A nanobody on the surface of an archaeal lipoate–protein ligase, one replacement at a time

The target is a lipoate–protein ligase from Archaea, or possibly one domain of it: MKKEVTTKKAGGKLLRVKVDYTGDTINNVVLGGDFFMHPEEKIEELENSLKNTKVADVKKRVYEVVDGVVLYGVDADTIVESVLEAAK
The binder is a nanobody of 123 residues, and its starting sequence is: QVQLQESGGGLVQAGDSLRLSCAASGRTISDLNIGWFRQAPGKEREFVAASARKNYYADSVKGRFTISRNNAKNTVYLQMNSLKPEDTAVYYCVAAEYTPNGGPSFNEGTDYWGQGTQVTVSS

This is the structural model for those sequences.
């Protein structure tokens, strides 16, 4: 199953999340939009951390990766919420 | 509500040092994540450094810039060493709510930004 969610919180940047999932398992996630993440390589690390991941584990995985990250235009909770919404 | 005032900018030569200050009022900086962003003419605002649960630096400034806090003065500093013409920009400080999980998140529309201080580095 493949779904895309586009979100923009007030005062923030665009977040686009594409999820490929089967039941309660996320097969792959692609993050896009016009927000910034520093270091930039952490975007790919976050996408990789969510491969073959249970929906119930998404929040934990996102928080672990973004611990070493500065976000601009988006926050960790919005990323979590958007991934979960796309996997419905 | 917090107000931020930057200071310490100016015109310097390549290789010089400057220290920028970000003085906060209305709230104690111990409750805040504080960042420095910069914007050159015709470019988007870019991340420079942040003081949060730990210190964060953009790759372009790492090893040259150091962020620090003085809680007694409610002020955050950006020590900028070995300045280059490419560092020329308006430097803004920003305050966001403390985030106990993950790194800091800053948002142009909802966070508290200072007015900026000009740093110009000549060849």
């Amino acid at each position: 199953m493949k779904k895309e969610v586009t979100t923009k919180k007030a005062g923030g940047k665009l977040l686009r999340v594409k999820v490929d999932y089967t039941g309660d398992t996320i097969n792959n996630v692609v993050l896009g939009g016009d927000f910034f993440m520093h270091p930039e390589e952490k975007i790919e690390e976050l996408e990789n951390s969510l491969k073959n991941t249970k929906v119930a584990d998404v929040k934990k995985r996102v928080y672990e990766v973004v611990d070493g990250v500065v976000l601009y235009g988006v926050d960790a909770d919005t990323i979590v919420e958007s991934v979960l919404e796309a996997a419905k | 509500q917090v107000q931020l005032q930057e200071s310490g900018g100016g015109l310097v030569q390549a290789g010089d040092s400057l220290r920028l200050s970000c003085a906060a009022s209305g709230r104690t900086i111990s409750d805040l994540n504080i960042g420095w962003f910069r914007q050159a003419p015709g470019k988007e605002r870019e991340f420079v450094a942040a003081s949060a649960r730990k210190n964060y630096y953009a790759d372009s400034v790492k090893g040259r810039f150091t962020i620090s806090r003085n809680n007694a003065k409610n002020t955050v500093y950006l020590q900028m060493n070995s300045l280059k013409p490419e560092d020329t920009a308006v430097y803004y400080c920003v305050a966001a709510e403390y985030t106990p999980n993950g790194g800091p998140s800053f948002n142009e529309g909802t966070d508290y930004w200072g007015q900026g201080t000009q740093v110009t580095v000549s060849s």

Lipoate–protein ligases attach lipoate to the proteins that need it as a cofactor. Every structure and every outcome described here was computed; none was measured. Residues are counted straight along each chain as shown, so the nanobody numbers do not follow the usual antibody schemes.

The site on the target combines an exposed strand, Val69 to Tyr72, with the loops around it: Ala10 to Lys13 on one side, Asp67 and Gly68 at one end of the strand, and Gly73 to Asp75 at the other. Phe36, His38 and the helix residues Tyr63 and Val66 complete it. The surface is largely nonpolar, with a few charges at its rim.

In the starting model, the nanobody's CDR3 lies along this strand. Its Pro104 and Phe106 both contact the target's Val70 and form backbone hydrogen bonds with the strand, while Gly103 bonds with Val66 and Gly109 with Gly11. Glu108 hydrogen-bonds to Tyr72. From CDR2, Arg53 and Lys54 form salt bridges with Asp67, and the backbone of Tyr57 hydrogen-bonds to His38. Framework residues Phe37, Phe47 and Trp113 add nonpolar contact. Each candidate below is compared with the working design, meaning the best one so far.

1. There is reason to expect that Gly103Glu makes binding to the target much weaker. In the starting design, binder Gly103 sits in CDR3 and shares a backbone-to-backbone hydrogen bond with the target's Val66. With glutamate there, the model no longer places the residue with any confidence, so that bond cannot be counted on. A likely reason is that a large, charged side chain suits the ground beside a valine poorly. The starting design remains the working design.

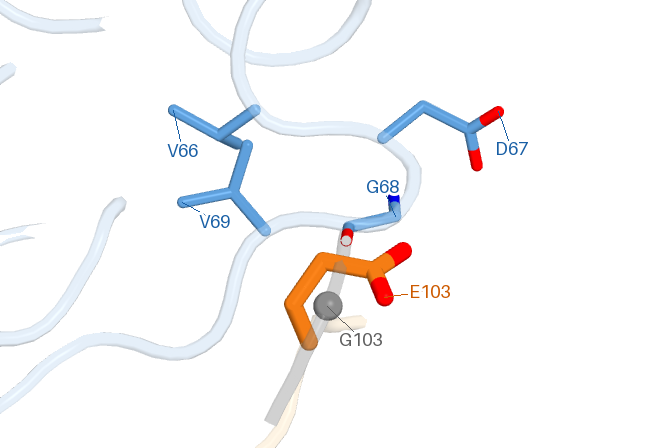
Close-up of Gly103Glu, with the old side chain in gray, the new one in orange, and target residues Val66, Asp67, Gly68 and Val69 in blue. These views use one predicted model apiece and draw its polar contacts as dashes; the text follows the consensus of the predictions, so the two can differ.

2. Versus the working design, Pro104Ile/Asn107Ile is predicted to bind better. Both positions are in CDR3. Pro104 contacted the target's Val70 and bonded with the backbone of Leu71; Ile104 keeps both, reaches Gly68, and adds a backbone bond with Val69. Asn107 gave a side-chain hydrogen bond to the backbone of Gly12, which Ile107 exchanges for contact with Lys9 and Gly73. Elsewhere, Arg45, Phe47 and Ser105 gain contacts with Tyr72, Phe36 and Leu71, while Lys54 loses its salt bridge with Asp67, Tyr56 its bond to the backbone of Asp67, and Gly103 its bond with Val66. More nonpolar surface at a nonpolar site probably helps, but the pair cannot be split into separate contributions. It becomes the working design.

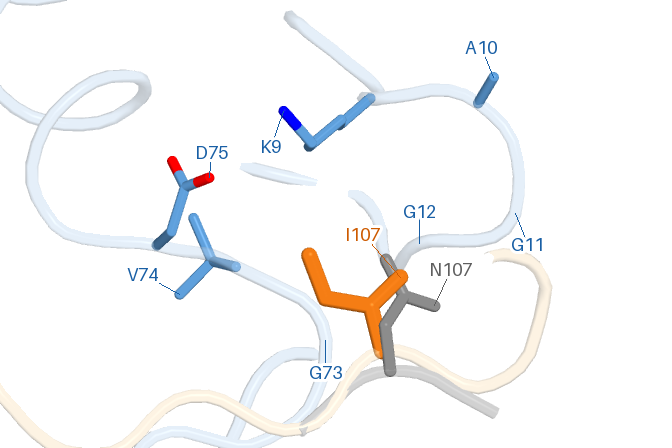
Close-up of Asn107Ile, with target residues Lys9, Ala10, Gly11, Gly12, Gly73, Val74 and Asp75.

3. Introduce Tyr57Phe and what you get is a predicted decline in binding. Tyr57, in CDR2, uses its backbone to hydrogen-bond to the target's His38. In the model of this candidate Phe57 only grazes His38, and the framework's Arg45 loses its contact with Tyr72. The replacement removes a single hydroxyl, which was not itself making the bond to His38, so the contacts show what is lost without explaining why. The working design is unchanged.

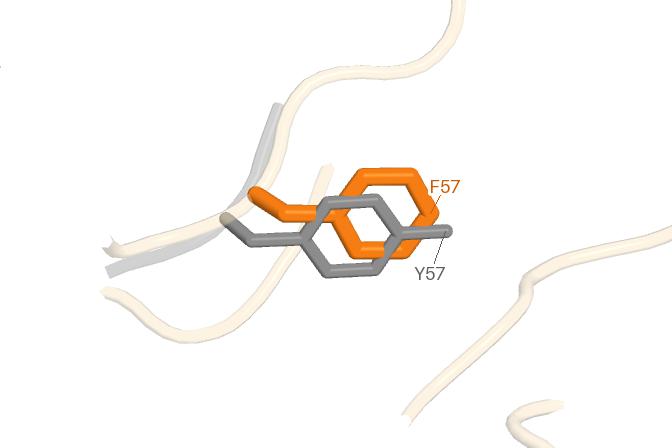
Close-up of Tyr57Phe, where no target residue is close enough to be drawn.

4. The Ala58Ser/Ser105Met variant probably binds much less strongly. Position 58, in CDR2, makes only slight contact with His38 before and after. In CDR3, Ser105 touched the target's Leu71 and Asp75, and its side chain hydrogen-bonded to the backbone of Val74. Met105 keeps the two contacts but not the bond, and Ile107 loses its contact with Lys9. The long methionine chain may be too large for this spot, though the two replacements were not tested apart. Ala58 and Ser105 stay.

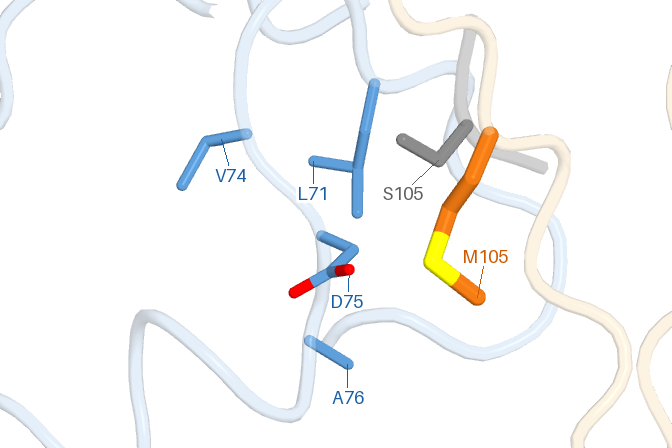
Close-up of Ser105Met, with target residues Leu71, Val74, Asp75 and Ala76.

5. With Gly103Ala, the predicted affinity of the binder for the target rises. In the working design Gly103 has only light contact with Val66 and Val69. Ala103 makes firmer contact with Val66 and Leu71, and its neighbor Gly102 gains a backbone-to-backbone hydrogen bond with Gly68. The likely reason is size and polarity together: one methyl group adds nonpolar contact without asking for much room. Ala103 is carried forward in the new working design.

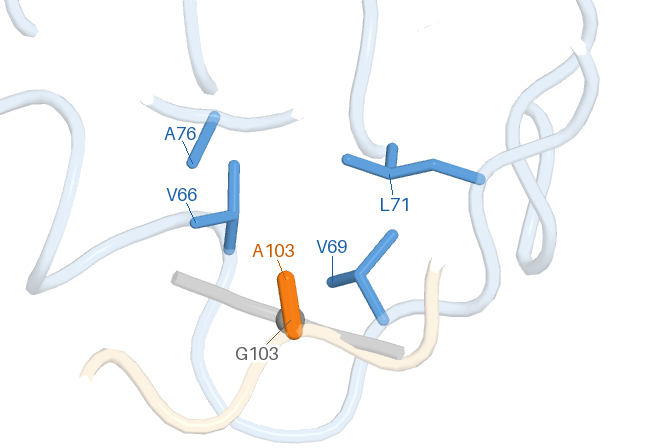
Close-up of Gly103Ala, with target residues Val66, Val69, Leu71 and Ala76.

6. There is reason to expect that Phe106Arg makes binding much weaker. Phe106, in CDR3, rests its ring against the target's Val70 while its backbone bonds with Leu71 and Gly73. The model cannot settle on a position for Arg106, so none of these contacts is assured. A positive charge is presumably a poor substitute for an aromatic ring against valine. The working design keeps Phe106.

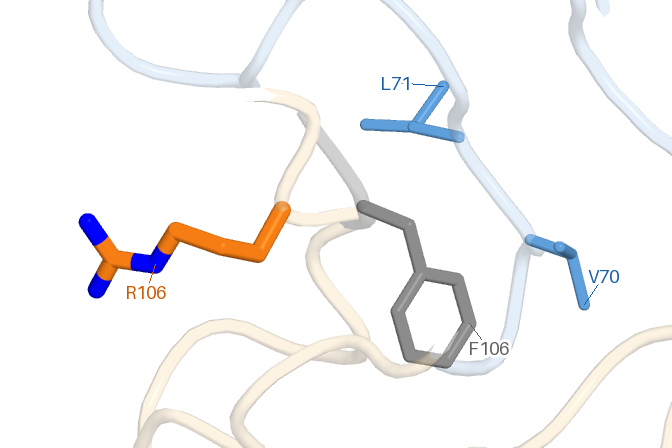
Close-up of Phe106Arg, with target residues Val70 and Leu71.

7. Versus the working design, Gly102Tyr/Ile104Thr is predicted to bind much worse. Tyr102 looks busy: it retains the backbone bond with Gly68 and adds contacts with the target's Tyr63, Val66 and Asp67. Thr104 retains the backbone bonds with Val69 and Leu71, but the side-chain contact that Ile104 made with Gly68 and Val70 is gone. Threonine is smaller and more polar than isoleucine, which may account for part of the loss; how much belongs to Tyr102 is unknown. Neither replacement is kept.

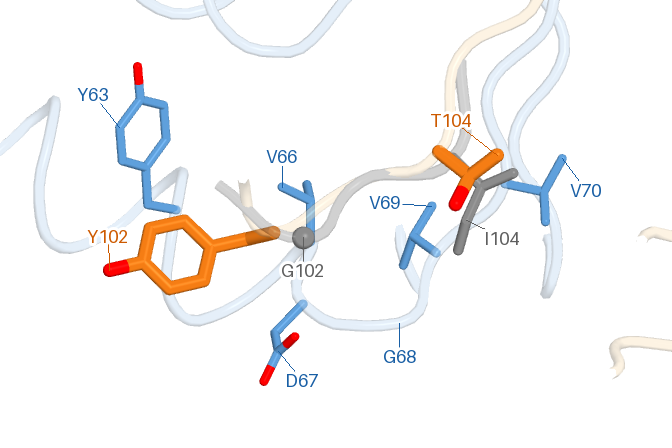
Close-up of Ile104Thr and Gly102Tyr, with target residues Tyr63, Val66, Asp67, Gly68, Val69 and Val70.

8. Introduce Gly109Ala and what you get is a predicted decline in binding. Gly109, near the end of CDR3, shares a backbone-to-backbone hydrogen bond with the target's Gly11. Ala109 touches Gly11 but no longer forms that bond. Nearby, Ile107 loses contact with Val74 and Glu108 loses contact with Tyr72. The extra methyl group is small, yet it may be more than this close approach allows. Gly109 stays in the working design.

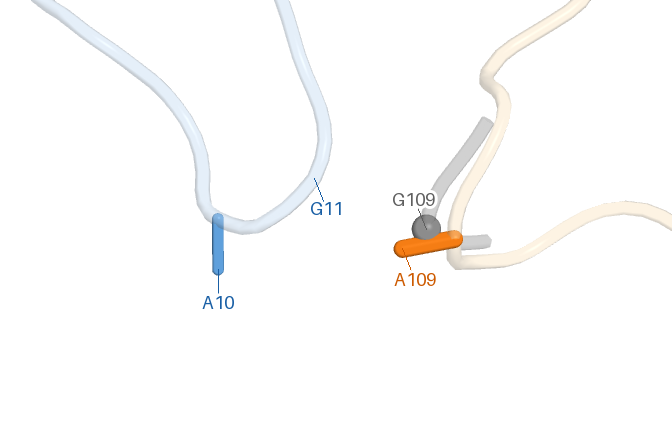
Close-up of Gly109Ala, with target residues Ala10 and Gly11.

9. The Arg53Gly/Ala58Gly variant probably binds less strongly. Both positions are in CDR2. In the current model Arg53 has no lasting contact with the target, and Gly53 has none either; position 58 grazes His38 with alanine and with glycine alike. The contacts therefore do not explain the result, and nothing separates the two replacements. The working design is unchanged.

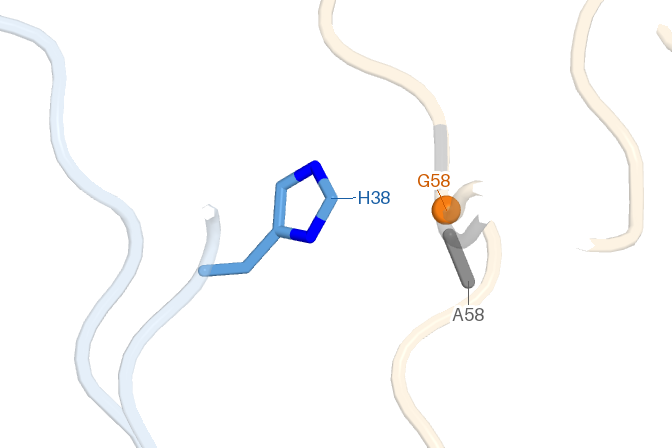
Close-up of Ala58Gly, with target residue His38.

10. With Tyr57Gln/Gly102Arg, the predicted affinity of the binder for the target falls. On paper the contacts improve: Arg102 forms a salt bridge with the target's Asp67 and keeps the backbone bond with Gly68, Gln57 keeps its backbone bond to His38, and the side chain of Tyr56 gains a hydrogen bond to the backbone of Gly68. Nothing listed is lost, so the decline is unexplained, and it cannot be assigned to one position. The case is a reminder that a new salt bridge does not guarantee a better prediction. Tyr57 and Gly102 remain.

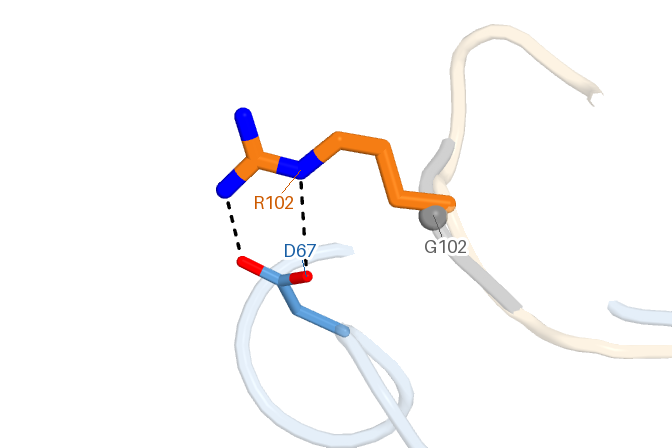
Close-up of Gly102Arg, with target residue Asp67.

11. There is reason to expect that Arg53Asn/Gly109Lys makes binding much weaker. Asn53, like Arg53, has no steady contact with the target. Lys109 keeps the backbone bond with Gly11 and adds side-chain contact there; Ile107 also reaches Gly11, and binder Glu108 forms a salt bridge with the target's Lys13. Again the contacts alone would not foretell the loss. The bulk of lysine beside Gly11 is a possible cause, but the pairing leaves it open. The working design stands.

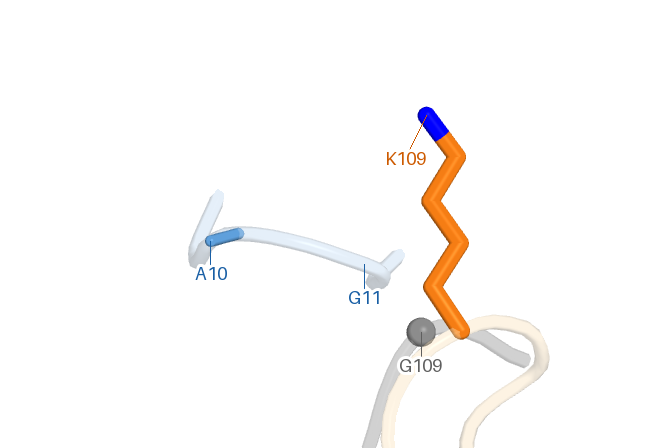
Close-up of Gly109Lys, with target residues Ala10 and Gly11.

12. Versus the working design, Tyr57His/Phe106Ser is predicted to bind much worse. Neither new residue is placed reliably in the model. That puts in doubt both the backbone bond from position 57 to His38 and the contacts of position 106 with Val70, Leu71 and Gly73. Serine is small and polar, so it cannot replace the nonpolar surface that Phe106 lays against Val70, which probably contributes. The share due to His57 is unresolved, and both original residues stay.

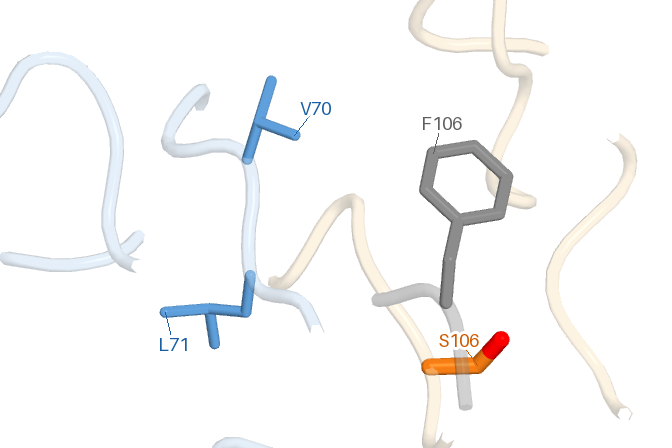
Close-up of Phe106Ser, with target residues Val70 and Leu71.

13. Introduce Asn101Ser and what you get is a predicted improvement in binding. Position 101, in CDR3, touches the target's Tyr63 with either residue. The recorded difference lies next door, in CDR2, where the side chain of Tyr56 gains a hydrogen bond to the backbone of Gly68. Serine is smaller than asparagine and still polar, which may ease the fit beside Tyr63, but the contacts offer only a partial explanation. Ser101 joins the working design.

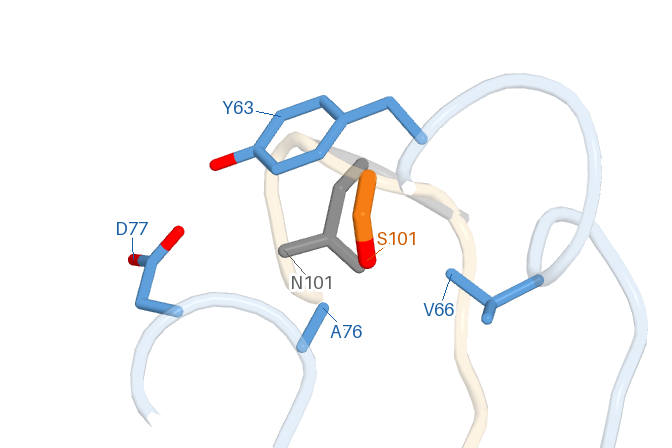
Close-up of Asn101Ser, with target residues Tyr63, Val66, Ala76 and Asp77.

14. The Glu108Asp variant probably binds about as strongly as the working design. Glu108, in CDR3, hydrogen-bonds to the target's Tyr72 and lies against it. Asp108 does the same and adds a backbone-to-backbone hydrogen bond with Gly11. The two side chains carry the same charge and differ by one carbon in length, which fits the lack of any clear change. With no gain predicted, the working design keeps Glu108.

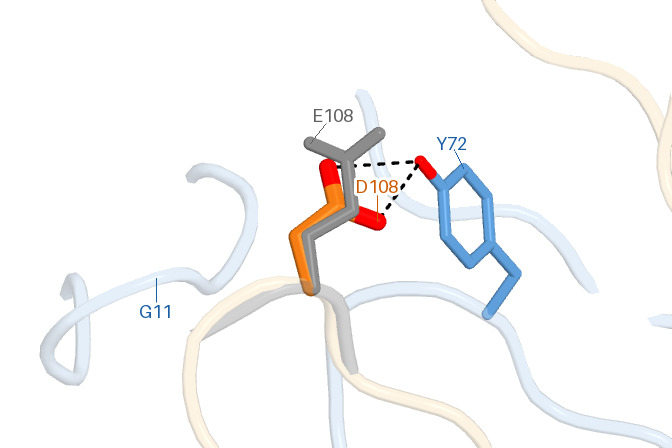
Close-up of Glu108Asp, with target residues Gly11 and Tyr72.

15. With Ser105Val/Glu108Asp, the predicted affinity of the binder for the target rises. Ser105 hydrogen-bonded through its side chain to the backbone of Val74 and touched Asp75. Val105 gives up that bond, keeps Asp75 and gains contact with Leu71. Asp108 behaves as it did alone, bonding with Gly11 and Tyr72, while Ile107 loses contact with Asp75. Because Glu108Asp by itself changed little, the gain points to Val105, or to the two acting together. A compact nonpolar side chain near Leu71 is a plausible reason. Both replacements enter the working design.

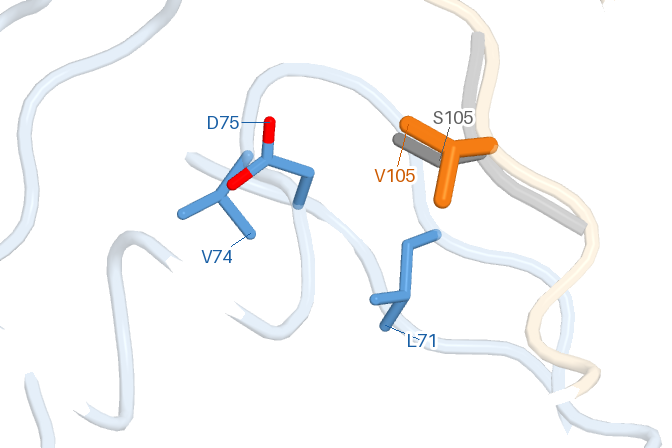
Close-up of Ser105Val, with target residues Leu71, Val74 and Asp75.

16. There is reason to expect that Pro100Glu/Ile104Pro makes binding much weaker. Glu100 gains a salt bridge with the target's Lys59 and a hydrogen bond to Tyr63, though it also brings its negative charge near Asp77. Pro104 keeps contact with Val70 and the backbone bond with Leu71, but loses Gly68 and the bond with Val69. Further off, Tyr56 and Gly102 lose their bonds with Gly68, and Ala103 its contact with Leu71. Proline has less capacity for backbone hydrogen bonding than isoleucine, a probable factor here, although Glu100 may share the blame. The working design is unchanged.

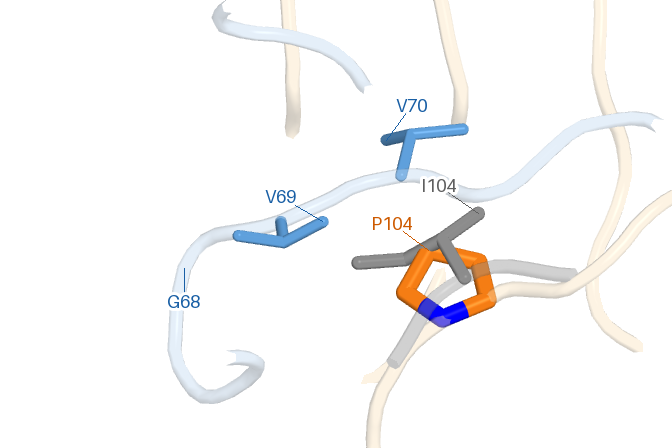
Close-up of Ile104Pro, with target residues Gly68, Val69 and Val70.

17. Versus the working design, Phe106His is predicted to bind much worse. Phe106 still holds its place against Val70, with backbone bonds to Leu71 and Gly73. Histidine is also aromatic, yet the model finds no dependable position for it. Its ring is more polar than that of phenylalanine, which probably suits the valine less well. Phe106 stays.

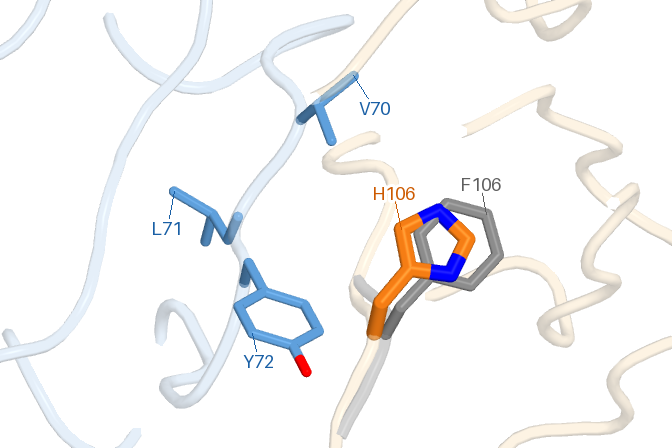
Close-up of Phe106His, with target residues Val70, Leu71 and Tyr72.

18. The Val105Glu/Gly109Ile variant probably binds much less strongly. Glu105 still touches Leu71 and Asp75 and gains a side-chain hydrogen bond to the backbone of Ala76, but its negative charge now sits close to that of Asp75. Ile109 has no steady contact with the target, so the backbone bond that Gly109 made with Gly11 is gone. Repulsion between like charges and the bulk of isoleucine may both matter, and the pair does not say which matters more. Neither replacement is adopted.

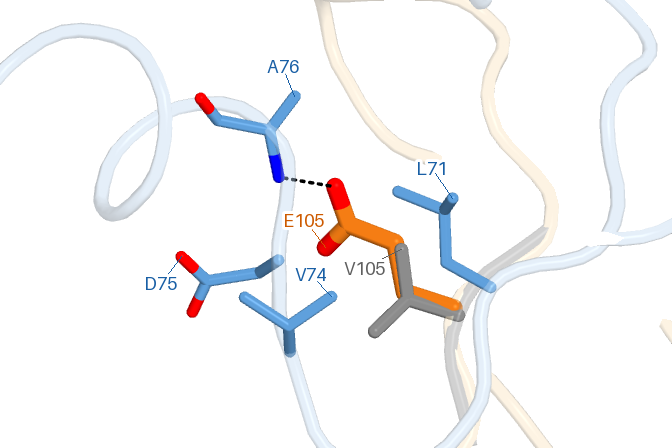
Close-up of Val105Glu, with target residues Leu71, Val74, Asp75 and Ala76.

The best design overall is therefore the one reached with Ser105Val/Glu108Asp. It differs from the start by Asn101Ser, Gly103Ala, Pro104Ile, Ser105Val, Asn107Ile and Glu108Asp, all in CDR3, and it is predicted to bind far better than the starting design. Its sequence is: QVQLQESGGGLVQAGDSLRLSCAASGRTISDLNIGWFRQAPGKEREFVAASARKNYYADSVKGRFTISRNNAKNTVYLQMNSLKPEDTAVYYCVAAEYTPSGAIVFIDGTDYWGQGTQVTVSS

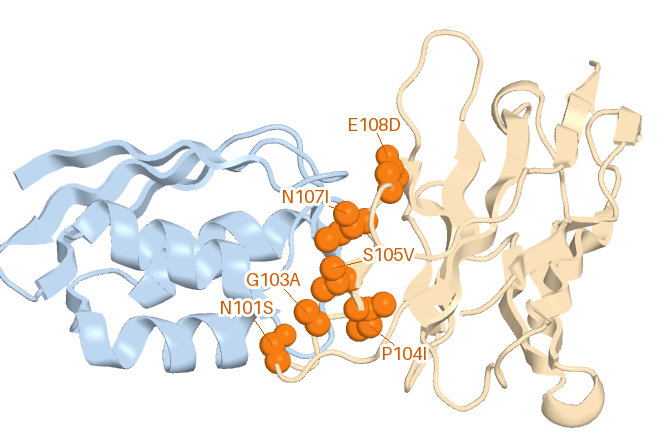
The whole final complex, with the target in pale blue, the binder in pale orange, and the side chains that differ from the start as orange spheres.

What the predictions favor for this target is a CDR3 that runs along the strand from Val69 to Tyr72, bonds with its backbone, and offers it compact nonpolar side chains. Position 106 makes the clearest demand. It wants phenylalanine against Val70: arginine and histidine were each much worse alone, and serine was much worse in a pair. Position 103 wants something small and nonpolar, since alanine improved on glycine and glutamate was much worse.

Position 104 appears to favor isoleucine, which touches Gly68 and Val70 while bonding with Val69 and Leu71. The evidence is less direct, because isoleucine arrived together with Ile107, and threonine and a return to proline were each tried in pairs. Valine looks best at 105, where methionine and glutamate both appeared in much weaker pairs. Ile107 belongs to a favorable pair but was never tested alone.

Position 109 is best left as glycine, close to Gly11. Alanine alone was worse, and lysine and isoleucine each featured in much worse pairs. Position 108 wants an acid that can bond to Tyr72, and glutamate and aspartate serve about equally. Serine is favored over asparagine at 101, beside Tyr63. Tyrosine is the safest choice at 57, where phenylalanine alone was worse and the pairs containing glutamine or histidine also lost ground. Glycine is the safer choice at 102, although tyrosine and arginine were tried there only in pairs. Positions 53 and 58 have little contact with the target, and the pairs that changed them lost ground for reasons the contacts leave unclear.

The things to avoid are charged or strongly polar side chains against Val70, a negative charge close to Asp75, and added bulk beside Gly11. A final caution is against judging a replacement by its new contacts alone: several candidates gained salt bridges or hydrogen bonds at the rim and were still predicted to bind less well.